Engineer: The target is CdiIo1, with this sequence: MYYLMIWDRYLASIGRDGCLDKVEIPLDVANFFFRLDVEQYPILSSLSFDDYDMFSGAQIDSLVGELCSVASINPLISETVELMVDIMLKVRALGKNILFDPFKVD
The starting design is a 67-residue minibinder: GPRLTLKEVRLELAPEVIEFAHYAIKHLGVSEEELRAAFREIFSGSKDPAEVRRAFEEFREAVLAAQ

A model of the two together, with the target as the first chain:
């Protein structure tokens, strides 16, 4: 499945599971993101399905802005967007990374 | 009609790639490193867009056949 995670790079660096929390992004929602206009949604439209994407700091703020904007034009994804924004705000408070993982099994 | 661009081919394949990657890791024991390496080769932009689907399908078939 396609997941958005809170990622702790320190835990990962010492061989432990870096995933502190996660939300599933349904495949149809992920496909909607991949197809977004690059000028309006440069981060969401650039997300990968064949590799990881990691963001921190101000990049997370920009991504929250894109998510709020896209939810305003597609109410069918608003529940997923709300969960994603909740994770991102938590990451900002913790000073950690977000990680988009297309390979997550569970 | 005109030929698909690399971006259009990638968008067509995205759900199949995600579903296959998940299946291969969960049920076939393929490593994430192996999948990332294969996908880098398939999607790097060095292949003609018309050949990208075929390359993905060949990789998928090879993995399934190794079972």
């Amino acid at each position: 499945m396609y997941y958005l995670m809170i990622w702790d790079r320190y835990l990962a660096s010492i061989g432990r599971d870096g995933c502190l929390d996660k939300v599933e992004i349904p495949l149809d929602v992920a496909n909607f993101f991949f197809r977004l206009d690059v000028e309006q949604y440069p981060i969401l439209s650039s997300l990968s399905f064949d590799d990881y994407d990691m963001f921190s700091g101000a990049q997370i703020d920009s991504l929250v802005g894109e998510l709020c904007s896209v939810a305003s034009i597609n109410p069918l994804i608003s529940e997923t967007v709300e969960l994603m924004v909740d994770i991102m705000l938590k990451v900002r408070a913790l000073g950690k990374n977000i990680l988009f993982d297309p390979f997550k099994v569970d | 009609g005109p030929r698909l661009t690399l971006k259009e081919v990638r968008l067509e394949l995205a759900p199949e790639v995600i579903e296959f990657a998940h299946y291969a890791i969960k049920h076939l024991g393929v490593s994430e490193e192996e999948l990332r390496a294969a996908f880098r080769e398939i999607f790097s932009g060095s292949k003609d867009p018309a050949e990208v689907r075929r390359a993905f399908e060949e990789f998928r078939e090879a993995v399934l056949a190794a079972q």
How does it sit?

Analyst: All structures and outcomes here are computed predictions, not measurements. Binder helix 1 lays L11, A14, V17 and I18 across a hydrophobic patch formed by target L27, F34 and F49, then reaches target F103 and V105 through A21, H22 and I25. Helix 2 adds F39 and F43 near target D50, and its R36 forms a salt bridge with target D51.

Engineer: Binder K7 has no steady target contact. What would you expect K7->R to do to binding?

Analyst: Probably strengthen it, and this variant becomes the current lead. R7 hydrogen-bonds to the backbone of target F34, L36 and S45 and rests against target V38. Its branched guanidinium group likely reaches backbone carbonyls that lysine cannot engage together.

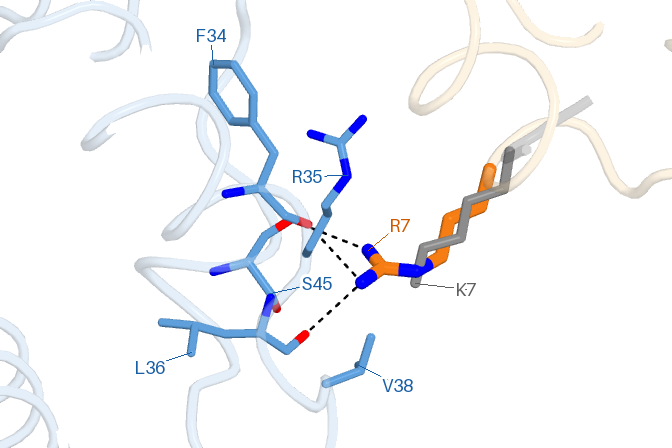
K7->R, with the old side chain gray, the new one orange, and target F34, R35, L36, V38 and S45 blue. Dashes in these pictures mark polar contacts in a single prediction; the description keeps to bonds found in a majority of the models.

Engineer: Binder E32 hydrogen-bonds to target Y52, binder L35 lacks steady contact, and binder F43 meets target F49 and D50. Do E32->K, L35->E and F43->V improve affinity?

Analyst: No, predicted affinity is far poorer. The variant cannot be placed reliably, so its contacts are unknown. Lost aromatic packing or the altered charges could be responsible.

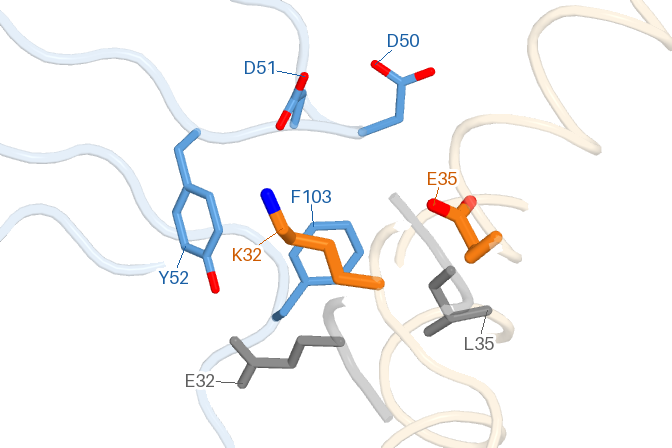
E32->K and L35->E, with target D50, D51, Y52 and F103.

Engineer: Binder E32 also touches target F103 and lies near the like charge of target D101. What's the binding outcome of E32->W alone?

Analyst: A predicted reduction, with no dependable pose. Removing the charge is not enough, and tryptophan may be too bulky here.

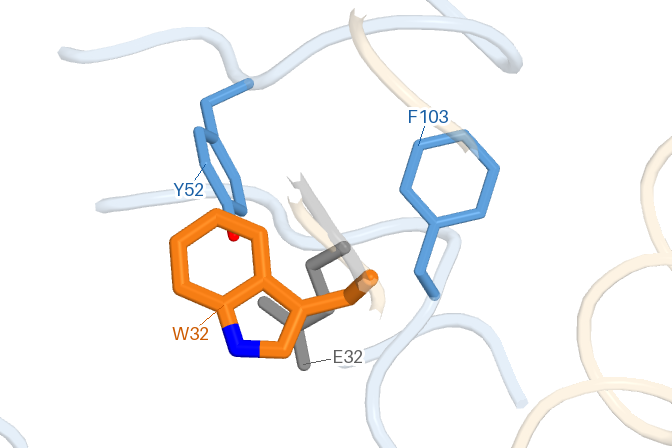
E32->W beside target Y52 and F103.

Engineer: Binder R7 holds the target backbone, binder I25 covers target F103 and V105, and binder R36 pairs with target D51. What should R7->M, I25->M and R36->Y do?

Analyst: Probably weaken binding greatly. The placement is uncertain, but losing both arginines plausibly removes polar anchors. No single mutation can be blamed.

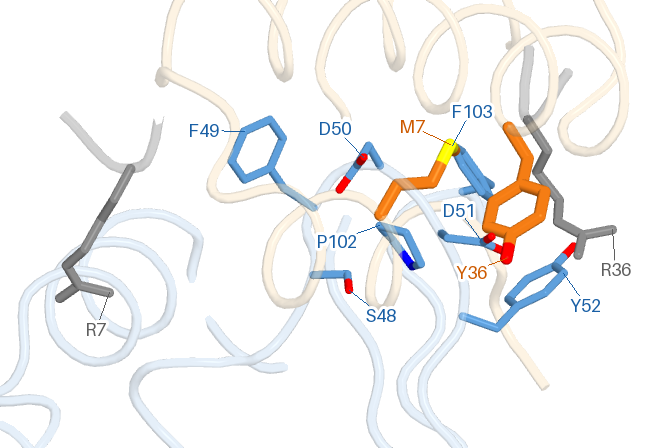
R36->Y and R7->M overlaid on the earlier pose, with target F49, D50, D51, Y52 and F103.

Engineer: Binder V17 touches target F49, and binder E32 bonds to target Y52. Do V17->F and E32->R give better affinity than the current lead has?

Analyst: No, modelled affinity is poorer, and no clear pose emerges. Both replacements are larger, so crowding is one possibility.

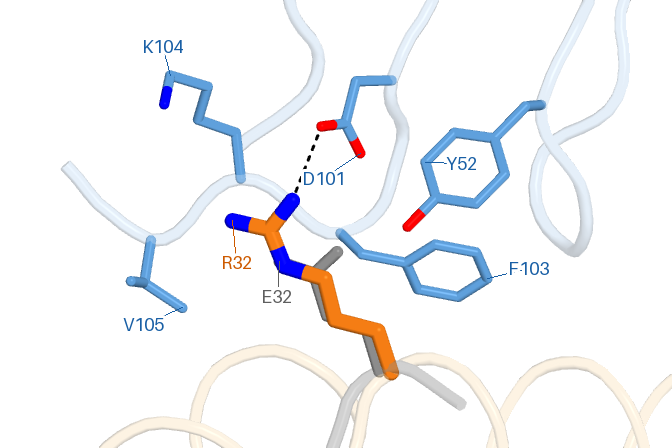
E32->R, with target Y52, D101, F103, K104 and V105.

Engineer: Binder I18 sits among target L27, F34 and F49, while binder R36 meets target D51, Y52 and F103. What comes of I18->M with R36->N?

Analyst: A large predicted reduction in binding, without trustworthy contacts. Asparagine cannot keep the salt bridge, and flexible methionine may fit the patch less snugly.

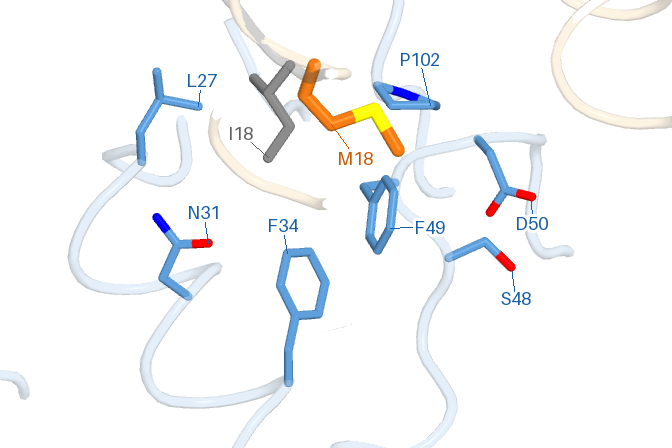
I18->M overlaid on the earlier pose, with target L27, N31, F34 and F49.

Engineer: R7->Q and F43->L change the binder's backbone-bonding arginine and its ring against target F49 and D50. What do you expect for binding?

Analyst: Probably weaker, and the pose is unresolved. Glutamine has less reach and no charge, while leucine offers less surface. Either could matter.

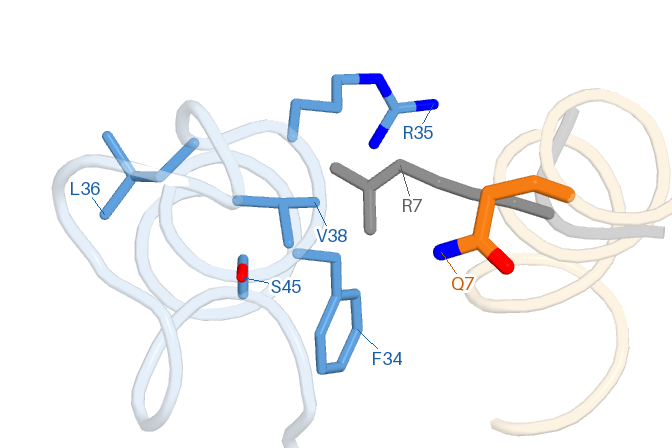
R7->Q overlaid on the earlier pose, with target F34, R35, L36, V38 and S45.

Engineer: Binder A21 touches target F103. Binder H22 contacts target M1 and V105, bonding to the M1 backbone. Do A21->S and H22->Q improve affinity?

Analyst: Yes, predicted affinity is better, and both join the current lead. S21 still meets target F103. Q22 hydrogen-bonds to the backbone of target M1 and P102 and adds packing against F103, while binder E19 picks up target L27. The amide's bonding may explain the gain, though the mutations are not separated.

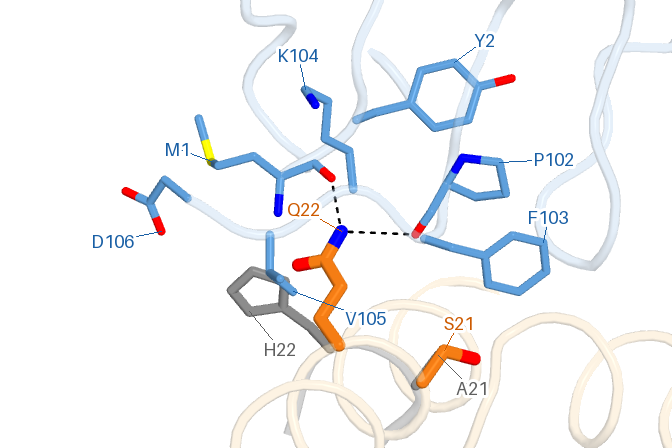
H22->Q and A21->S, with target M1, P102, F103, K104 and V105.

Engineer: What's the outcome of E32->P, replacing the glutamate beside target Y52, D101 and F103?

Analyst: A predicted improvement in binding, carried forward. P32 keeps contact with target F103, losing both the Y52 bond and the repulsion from D101. Binder E19 slips off target L27, and binder Q22 off target F103. Since tryptophan fares worse, as do variants containing lysine or arginine, proline's compactness or rigidity probably matters beyond charge removal.

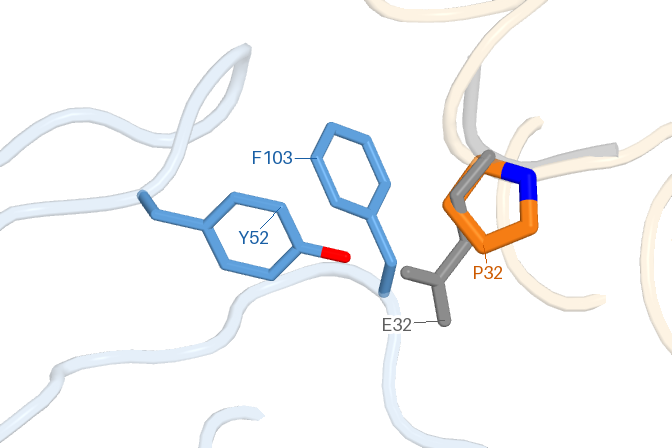
E32->P beside target Y52 and F103.

Engineer: Binder P15 only grazes target N31, and binder F56 in helix 3 has no steady contact. What might P15->G and F56->Y do?

Analyst: Probably strengthen binding, so both stay. G15 just brushes target L27 and N31, and Y56 makes no lasting contact. Binder I18, E19 and Q22 gain packing on target Y2, L27 and F103 respectively, while Q22 stops packing against target M1. Helix 1 may settle differently, but the mutated residues' own contacts don't explain the gain.

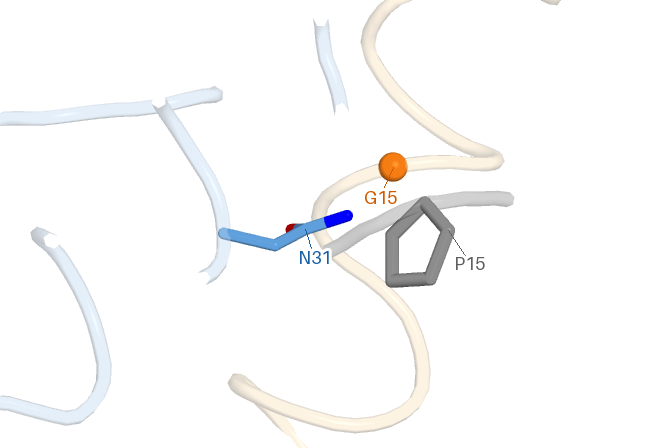
P15->G beside target N31.

Engineer: Binder I25 lies against target F103 and V105. Does I25->S give better affinity?

Analyst: No, computed affinity is far poorer. S25 leaves target F103 and scarcely reaches V105, and binder R7 loses its bond to target L36. This lone mutation suggests that position 25 needs a substantial hydrophobic side chain to cover the target loop.

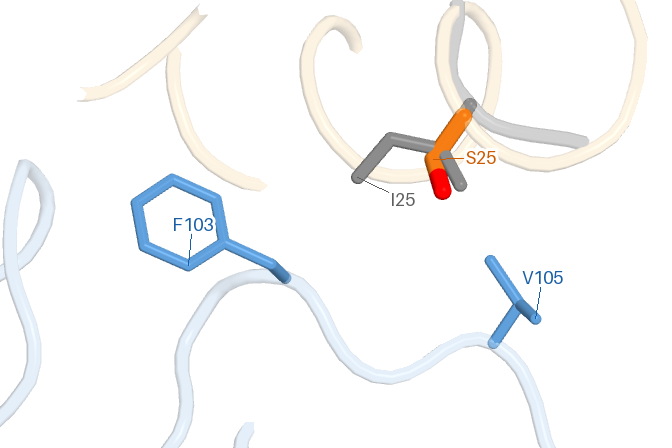
I25->S beside target F103 and V105.

Engineer: Binder F39 meets target D50 and F103. Binder K47, in a loop, and E57, in helix 3, lack steady contacts. What comes of F39->Y, K47->D and E57->L?

Analyst: An improvement in predicted binding, and all three enter the current lead. Y39 keeps the same partners, D47 and L57 stay out of steady contact, and binder K26 loses target V105. The contacts leave this gain unexplained.

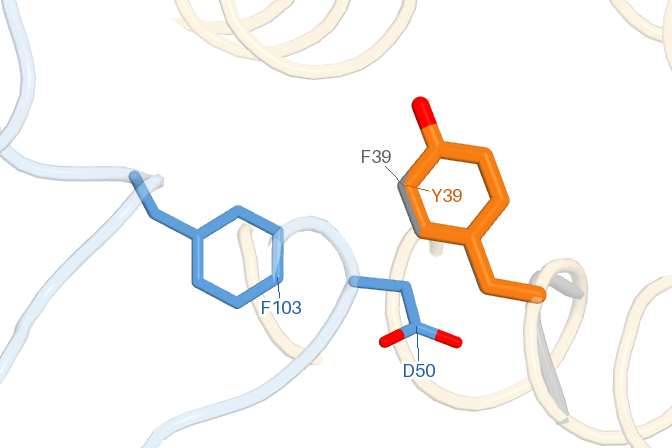
F39->Y beside target D50 and F103.

Engineer: Binder L11 contacts target F34 and R35, and binder A14 faces target F34 and F49. Binder Q22 now bonds to the backbone of target M1, P102 and K104. What would you expect from L11->I, A14->S and Q22->R?

Analyst: Probably much weaker binding. I11 loses target F34 and the backbone hydrogen bond with R35, R22 retains only packing on target V105, and binder I18 loses target Y2. Those losses seem to outweigh a new bond from binder S14 to target N31 and packing of binder R7 against target V38.

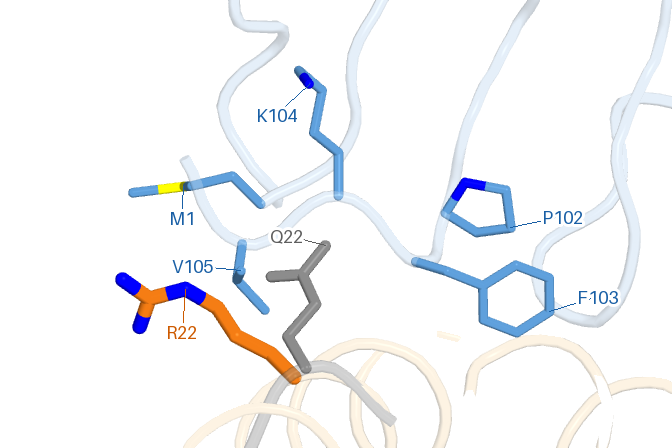
Q22->R, with target M1, P102, F103, K104 and V105.

Engineer: Binder V17 rests on target F49, and binder S21 on target F103. Do V17->H and S21->I improve affinity?

Analyst: No, it is predicted to be far poorer. H17 adds a bond to the target F49 backbone and touches D50, while I21 keeps target F103. Binder R7 regains its bond to target S45, and binder Q22 trades packing on target F103 for M1. The contacts offer no clear cause, though larger side chains may fit badly here.

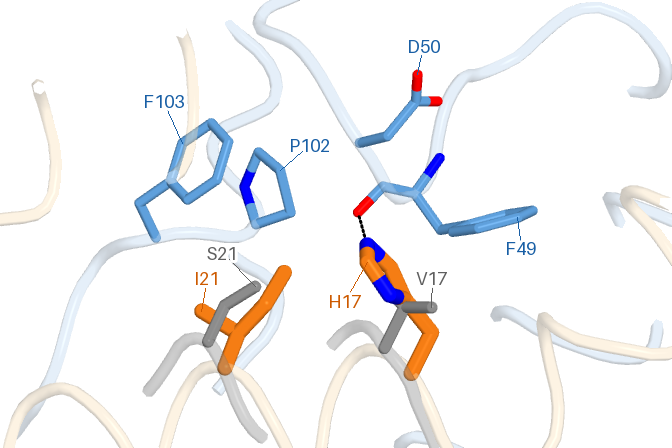
V17->H and S21->I, with target F49, D50, P102 and F103.

Engineer: Binder A14 nestles against target F34 and F49. What's the binding outcome of A14->F?

Analyst: A large predicted reduction. F14 additionally reaches target L27 and N31, but binder I18 loses target F34. The ring probably disrupts the close packing that alanine permits.

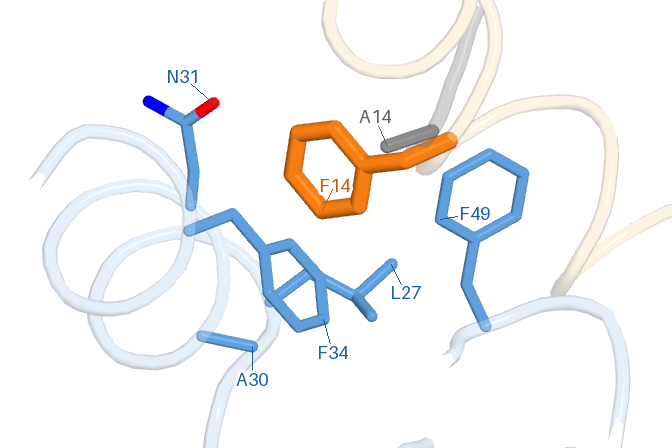
A14->F among target L27, A30, N31, F34 and F49.

Engineer: Binder G15 skims target L27 and N31, binder E19 touches target L27, and binder I25 covers target F103 and V105. What should G15->W, E19->V and I25->Y do?

Analyst: Probably weaken binding. W15 lies against target L27, D28 and N31, and binder K26 regains target V105. However, V19 hardly reaches target L27, and Y25 loses target F103. That last loss echoes I25->S and may contribute.

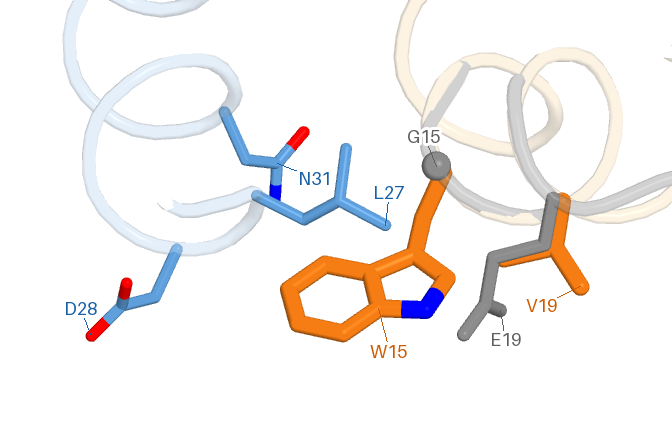
G15->W and E19->V, with target L27, D28 and N31.

Engineer: Which design comes out best overall?

Analyst: The one carrying K7->R, P15->G, A21->S, H22->Q, E32->P, F39->Y, K47->D, F56->Y and E57->L. Its interface is confidently modelled, and its predicted binding is far better than the starting design's.
Its sequence is: GPRLTLREVRLELAGEVIEFSQYAIKHLGVSPEELRAAYREIFSGSDDPAEVRRAYLEFREAVLAAQ

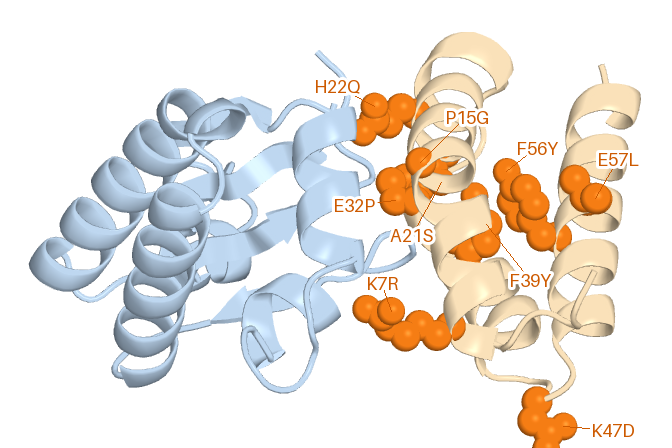
The final complex, with the target pale blue, the binder pale orange, and side chains that differ from the start as orange spheres.

Engineer: What does this target want from a binder?

Analyst: The predictions favor close hydrophobic packing flanked by hydrogen bonds to the target backbone. Binder L11, a small A14, V17 and I18 cover the patch around target F34 and F49. Target F103 is surrounded by the binder's small S21, aliphatic I25 and L35, compact P32 and aromatic Y39, with binder F43 nearby on target F49 and D50. Binder R7 and Q22 supply backbone bonds, and binder R36 pairs with target D51.

The clearest things to avoid in the binder are a bulky ring at 14 or 32 and a small polar residue at 25. Enlarging 17 and 21 or replacing R36 or F43 also looks unfavorable, though only in combined mutations. Extra contacts alone do not ensure better predicted binding.